Mutating a minibinder against a SnoaL-like domain-containing protein

The target is a SnoaL-like domain-containing protein from Pseudomonadota.

Target sequence: MPANGDVAELLQLSEESNAALLRGDADRYFALAPLADDFTLMSPFGGKPSRAKQVAEARQSLRQFFKDGTLSVELVQAYSAKDLVVLALIEWVRCAVGGLPAQDWQLRVTLVYRREHFAWRLAHRHADALGPGITLEHAAAIARGEYA

Starting binder sequence: GRKGLAKLVFRAIGLMYGFDDDVVKEAIKEAGKVAADDGLTDEEAEKKLTKAIKKVLLKNVDERVYTKKQLKSIAKATARLIVQVIAEN

The two are predicted to dock like this:
Amino acid sequence: MPANGDVAELLQLSEESNAALLRGDADRYFALAPLADDFTLMSPFGGKPSRAKQVAEARQSLRQFFKDGTLSVELVQAYSAKDLVVLALIEWVRCAVGGLPAQDWQLRVTLVYRREHFAWRLAHRHADALGPGITLEHAAAIARGEYA
Amino acid sequence: GRKGLAKLVFRAIGLMYGFDDDVVKEAIKEAGKVAADDGLTDEEAEKKLTKAIKKVLLKNVDERVYTKKQLKSIAKATARLIVQVIAEN
């Protein structure tokens, strides 16, 4: 048997659920990725982390935010314990987001899944841009609020 | 309705940018007032929505999280999305 069948299962679920979201199928996303009550989202836009209540309230809105997207997933590393799996991924995305035309969105992603009552729930998603990268000087300007 | 569509857009925006619930509520209220005016062209609606949203964000969002320039850009993009969503429904 594979060393960790949970990793393979969750990797497939992450790919299927996020592909559904990018097509605007929020209902399928949440069916495949039910959120933990303490779920947090750190989006690639920055800002304060969002929580499970805000995500639930936005469920129907997510149908309008993502259109015509496609996804492929590259596993960088998985970290697993009995009831906890962390996936470090690269998501290769093409999608029309937030009313913008379709474009590539290459993301570095961390997902935390926790087993609760014999079912996996998504406890955390953190995503930021894979590229293009920024230089040290650009990062410093961003930290001072000078990059827009 | 048109107010309802503006509300849907702002819930997604608040989620993605991590805005506090009270900021989202105020933005929905002010954007909804503008969205309700069905006598505006799309261009007029976008301009008025941008002004209304910008005022709420600049007043209420911590400048250490998003700069004023970023908040102006977010307001403009959000107004455009609201107009697009209304036109599609």

All structures and outcomes here are computed predictions about the binding interface, not measurements.

Round 1. Problem: Binder loop residue Tyr66 rests against target Gly47 and hydrogen-bonds to the backbone of Gly46 and Gly47. What does phenylalanine in place of Tyr66 do? Solution: Predicted affinity is essentially unchanged, and the starting design remains the parent sequence. The ring still meets Gly47 without those bonds, suggesting that the hydroxyl adds little.

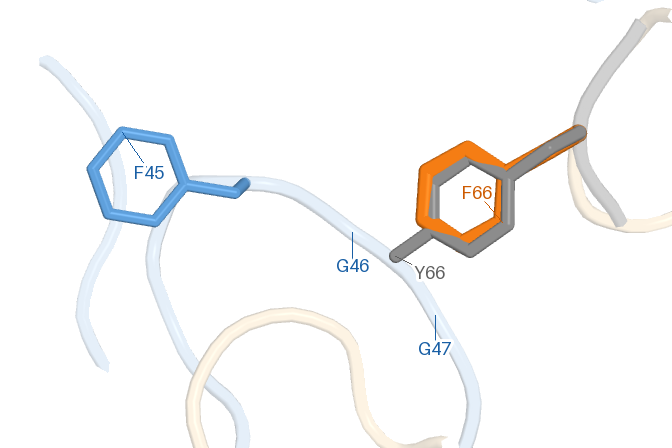
Phenylalanine in place of Tyr66 beside target Phe45, Gly46 and Gly47, with the old side chain gray, the new one orange and target residues blue. In every panel, a dashed line is a polar contact in that particular model; the text counts only contacts that most of the models share.

Round 2. Problem: Tyr17, in the binder's first helix, lies against target Phe45. How does phenylalanine in place of Tyr17 fare? Solution: The modelled interface improves, and Phe17 joins the parent sequence. The Phe45 contact persists, while binder Gly18 gains a backbone hydrogen bond with target Lys48. This greasy spot probably suits a ring without a polar hydroxyl.

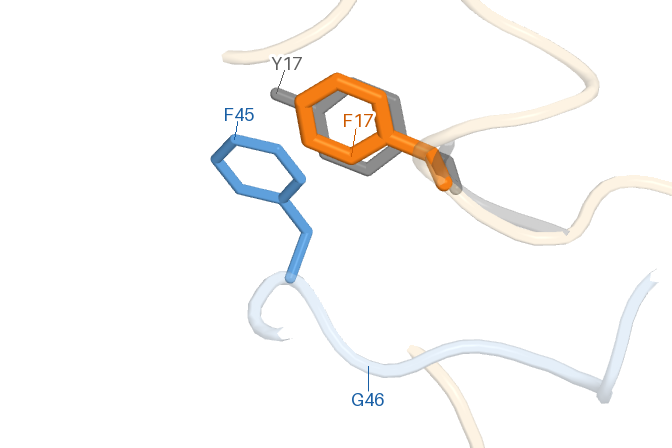
Phenylalanine in place of Tyr17, near target Phe45 and Gly46.

Round 3. Problem: Binder Phe17 now sits against target Phe45. What follows from methionine in place of Phe17? Solution: Predicted binding is weaker, so Phe17 stays. Methionine also reaches Phe45, but a flexible chain may fit it less well than a flat ring does.

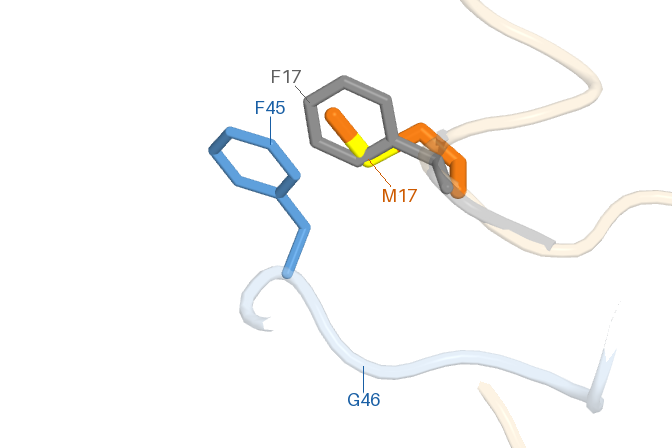
Methionine in place of Phe17, near target Phe45 and Gly46.

Round 4. Problem: Asp21, in the binder's second helix, touches and hydrogen-bonds to target Gln54, close to the similarly charged Glu57. What about glycine in place of Asp21? Solution: The modelled interaction holds steady, and the parent sequence stands. Glycine makes no lasting target contact, so losing the bond may be offset by removing the repulsion.

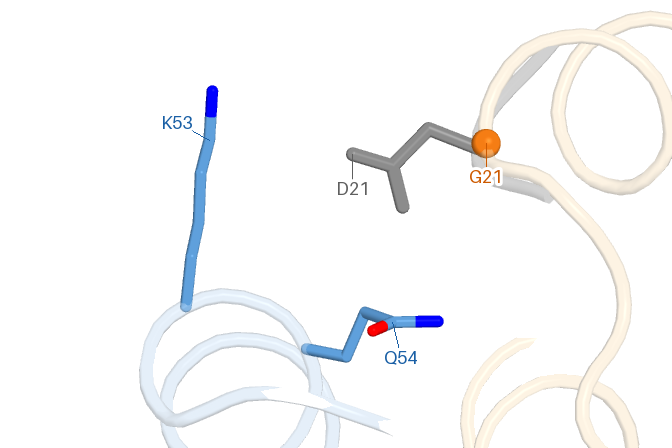
Glycine in place of Asp21, with target Lys53 and Gln54.

Round 5. Problem: Binder Leu8, in the first helix, contacts target Gln60 and Ser61; Phe17 meets target Phe45, and loop residue Thr67 meets target Gly145. What happens with isoleucine in place of Leu8, tyrosine in place of Phe17 and aspartate in place of Thr67? Solution: Predicted affinity is lower, and none is kept. Ile8 and Tyr17 retain the same partners, while Asp67 only grazes target Tyr147. Undoing round 2 probably contributes, though the other mutations may too.

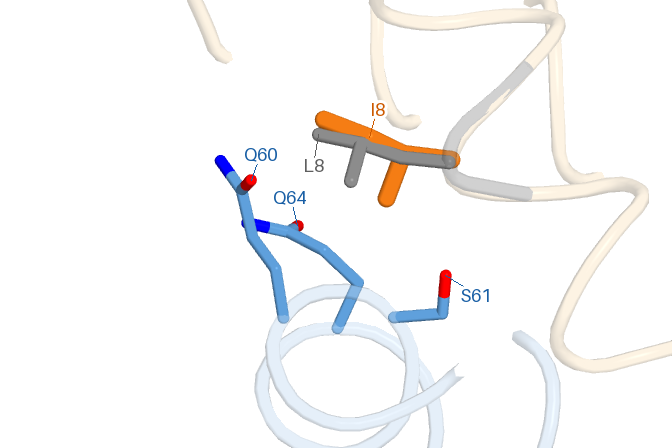
Isoleucine in place of Leu8, with target Gln60, Ser61 and Gln64.

Round 6. Problem: Met16, in the binder's first helix, nestles against target Phe45, Phe65 and Phe66, and its backbone hydrogen-bonds to Ser43. What is the effect of isoleucine in place of Met16? Solution: The modelled interface deteriorates sharply, so Met16 stays. Isoleucine keeps these partners except Phe66, and binder Asp21 loses target Gln54. A shorter, branched side chain probably fits the aromatic cluster poorly.

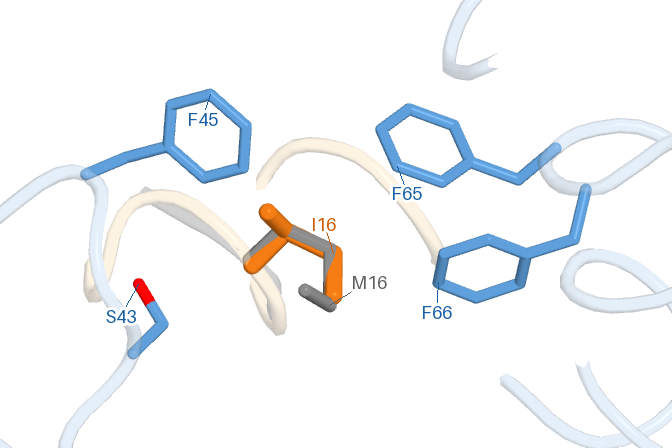
Isoleucine in place of Met16, among target Ser43, Phe45, Phe65 and Phe66.

Round 7. Problem: Gly18, in the loop after the binder's first helix, shares a backbone hydrogen bond with target Lys48. How does arginine in place of Gly18 fare? Solution: It is predicted to diminish binding greatly and is dropped. No reliable bound arrangement emerges, so contacts cannot explain why. The loop may need glycine's small size or unusual backbone angles.

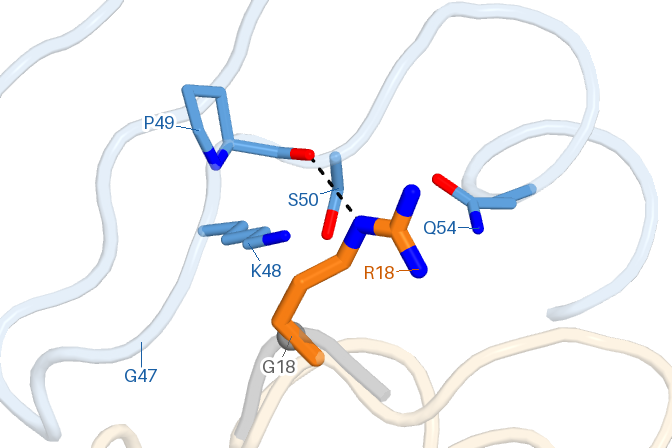
Arginine in place of Gly18, near target Gly47, Lys48, Pro49, Ser50 and Gln54.

Round 8. Problem: Binder Arg11, in the first helix, leans on target Glu57 and Ala58; Met16 meets the target's phenylalanines, and Gly18 bonds to target Lys48. What comes of tyrosine in place of Arg11, leucine in place of Met16 and tyrosine in place of Gly18? Solution: Predicted binding is far weaker, and the parent sequence stands. The binder's placement is again uncertain. Positions 16 and 18 have each proved sensitive alone, but blame cannot be divided here.

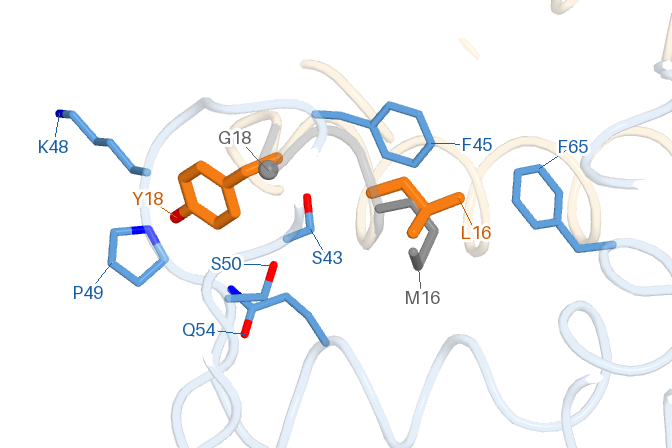
Leucine in place of Met16 and tyrosine in place of Gly18, with target Ser43, Phe45, Lys48, Pro49, Ser50, Gln54 and Phe65.

Round 9. Problem: Binder Arg11 contacts target Glu57 and Ala58, Phe17 contacts target Phe45, and Gln70, in the fourth helix, contacts target Ala148. What about glutamine in place of Arg11, glutamate in place of Phe17 and phenylalanine in place of Gln70? Solution: The modelled interaction gets weaker, and the set is discarded. Gln11 hydrogen-bonds to target Ser61, but Glu17 merely brushes the Phe45 loop and Phe70 finds no stable partner. Putting a charge beside Phe45 is one plausible cost.

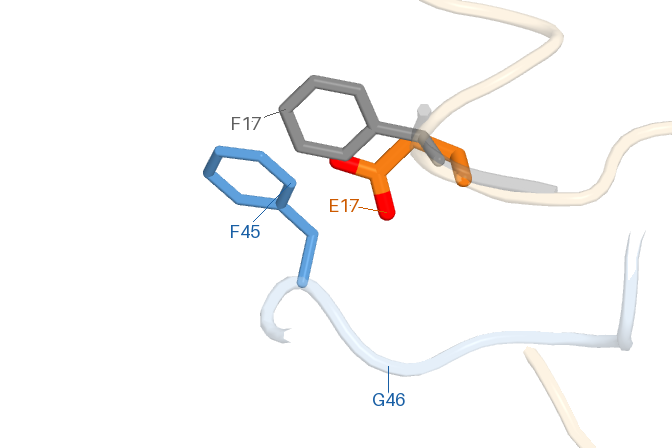
Glutamate in place of Phe17, near target Phe45 and Gly46.

Round 10. Problem: Leu81, in the binder's fourth helix, rests on target Gly98. What does histidine in place of Leu81 do? Solution: Predicted affinity is higher, and His81 is carried forward. It lies against target Gly98 and Gly99 and hydrogen-bonds to their backbone. Glycines leave the main chain accessible, which likely rewards a polar ring.

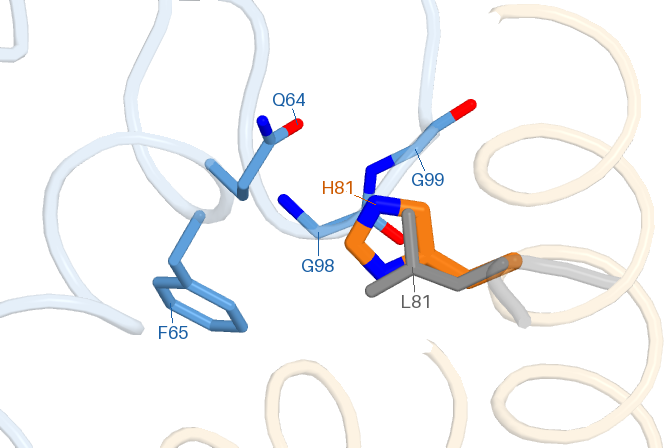
Histidine in place of Leu81, with target Gln64, Phe65, Gly98 and Gly99.

Round 11. Problem: Binder Leu8 contacts target Gln60 and Ser61, Arg11 skims target Glu57, Ala58 and Ser61, and Gln70 now lies against target Tyr147. What follows from phenylalanine in place of Leu8, histidine in place of Arg11 and asparagine in place of Gln70? Solution: The modelled interface deteriorates, so none is adopted. Phe8 adds target Gln64 and His11 settles against Glu57 and Ala58, while the shorter Asn70 hardly reaches Tyr147. That loss may matter, but no mutation is isolated.

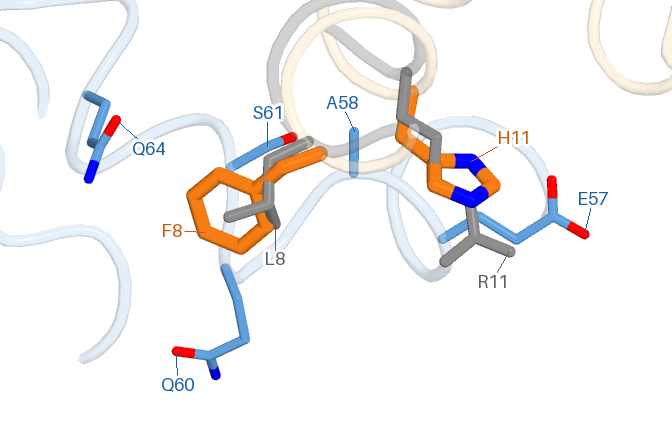
Phenylalanine in place of Leu8 and histidine in place of Arg11, with target Glu57, Ala58, Gln60, Ser61 and Gln64.

Round 12. Problem: Binder Ile13, in the first helix, grazes target Phe65. Binder Asp21 forms a salt bridge with target Lys53 and a hydrogen bond with Gln54, near Glu57, and binder loop residue Val65 touches target Gly47. What happens with tryptophan in place of Ile13, serine in place of Asp21 and aspartate in place of Val65? Solution: The combination is predicted to boost binding, and all three enter the parent sequence. Trp13 spans target Phe65 and Gly98, Ser21 hydrogen-bonds to Glu57, and Asp65 makes only glancing contact. Fuller packing and relief of repulsion could both help, though neither can be credited alone.

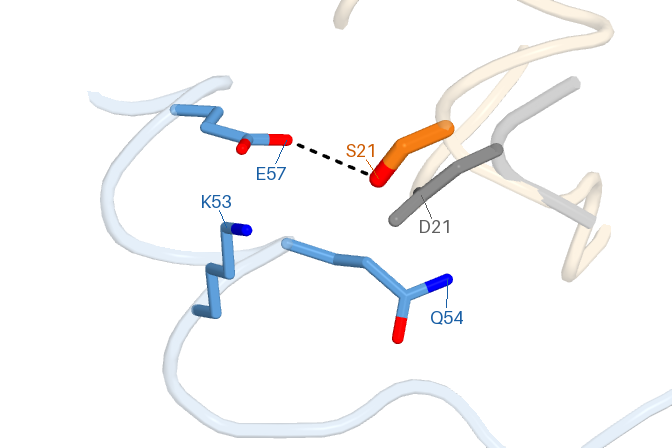
Serine in place of Asp21, with target Lys53, Gln54 and Glu57.

Round 13. Problem: Glu88, late in the binder's fourth helix, only brushes target Lys67. What is the effect of glutamine in place of Glu88? Solution: Predicted binding is about the same, and Glu88 stays. Glutamine has no consistent partner, suggesting that this peripheral charge contributes little.

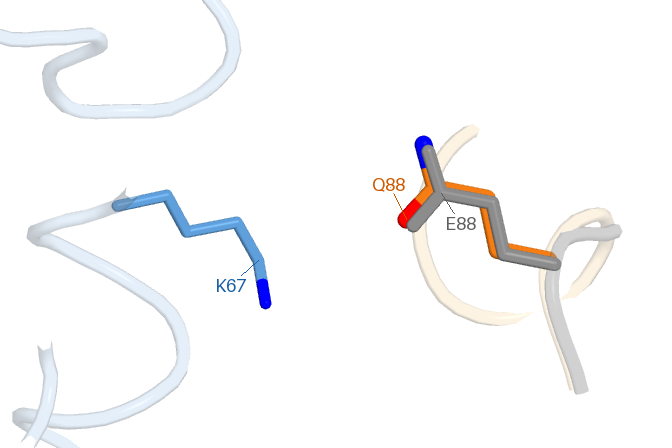
Glutamine in place of Glu88, near target Lys67.

Round 14. Problem: Binder Phe17 meets target Phe45, and Ser21 bonds to target Glu57. Binder His81 touches target Phe65, Gly98 and Gly99 and bonds to the backbone of Gln64 and Gly99. What about tyrosine in place of Phe17, aspartate in place of Ser21 and phenylalanine in place of His81? Solution: Predicted affinity is lower, and the parent sequence stands. Tyr17 still meets Phe45, Asp21 puts negative charge back beside Glu57, and Phe81 keeps the packing without the hydrogen bonds. Binder Trp13 also loses its contacts. Any of these could contribute.

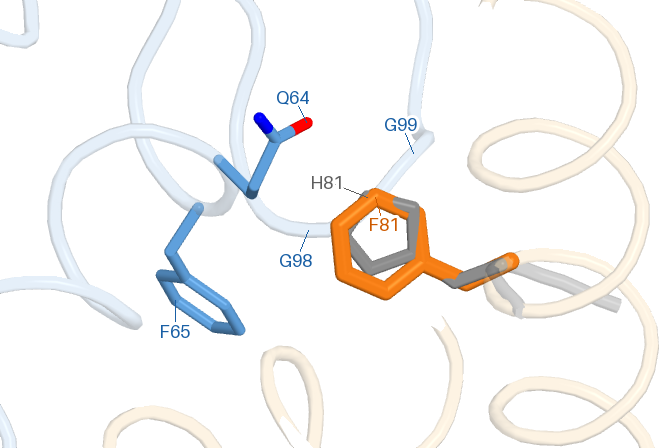
Phenylalanine in place of His81, with target Gln64, Phe65, Gly98 and Gly99.

Round 15. Problem: Ala12, in the binder's first helix, sits against target Ser61 and Phe65. How does glutamine in place of Ala12 fare? Solution: The modelled interaction gets much weaker, so Ala12 stays. Glutamine adds contact with target Gln64 and a hydrogen bond to the Phe65 backbone, while binder Leu8 loses target Gln60. The contacts hardly explain so large a drop; crowding in a tight space is a possibility.

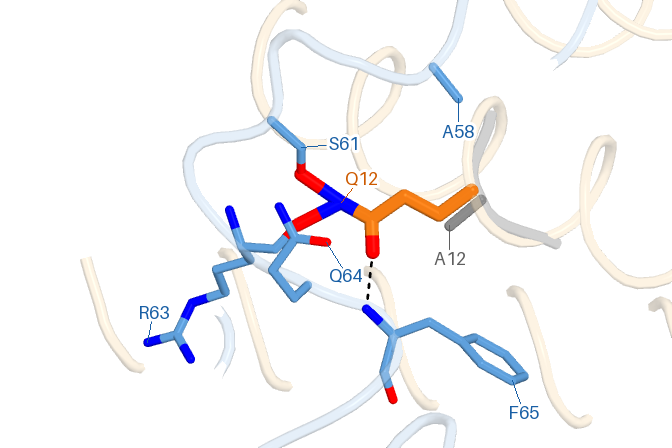
Glutamine in place of Ala12, among target Ala58, Ser61, Arg63, Gln64 and Phe65.

Round 16. Problem: Binder Glu88 still lies at the fringe of target Lys67. What does methionine in place of Glu88 do? Solution: Predicted affinity stays level, and the mutation is not kept. Like glutamine, methionine makes no sustained target contact, so this position seems to matter little.

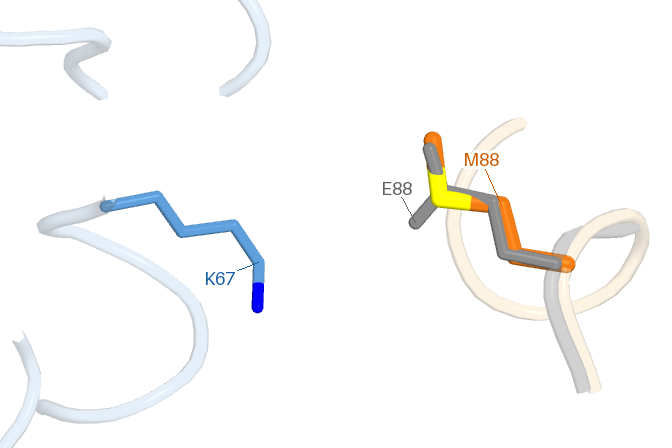
Methionine in place of Glu88, near target Lys67.

Round 17. Problem: Binder Tyr66 rests on target Gly47 and now hydrogen-bonds to the backbone of Phe45 and Gly46. What comes of histidine in place of Tyr66? Solution: The modelled interface is comparable, and Tyr66 remains. Histidine keeps the Gly47 contact without the bonds, suggesting, as in round 1, that a ring is enough.

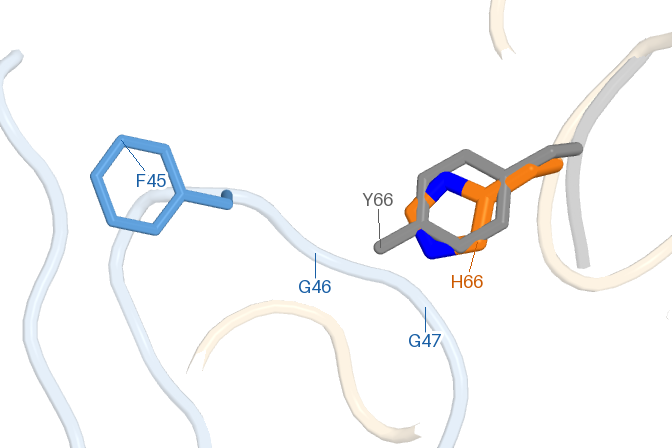
Histidine in place of Tyr66, beside target Phe45, Gly46 and Gly47.

The best design is the parent sequence from round 12, carrying Trp13, Phe17, Ser21, Asp65 and His81. Its interface is modelled with confidence, and its predicted binding is far stronger than the starting design's.

Final binder sequence: GRKGLAKLVFRAWGLMFGFDSDVVKEAIKEAGKVAADDGLTDEEAEKKLTKAIKKVLLKNVDERDYTKKQLKSIAKATARHIVQVIAEN

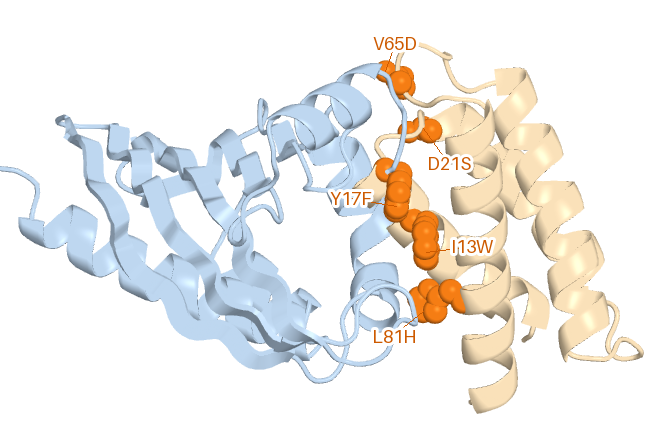
The whole final complex, with the target pale blue, the binder pale orange and side chains that differ from the start as orange spheres.

The predictions favor a binder whose first helix fits closely against the target's phenylalanines: small alanine at 12, unbranched methionine at 16 and phenylalanine at 17. Binder Leu8 and Leu15 extend this surface along the target's helix, and Asp20 pairs with target Lys48, though none was tested alone. The predictions also favor glycine at binder position 18 and a hydrogen-bonding ring at 81, facing the backbone around target Gly98 and Gly99. Tryptophan at 13 and serine at 21 are supported only as part of a combination with Asp65.

Binder position 66 accepts each ring tried, and 88 appears tolerant. The predictions argue against added bulk at 12 or 18, branching at 16, and tyrosine or methionine at 17, and more tentatively against negative charge beside target Phe45 or Glu57.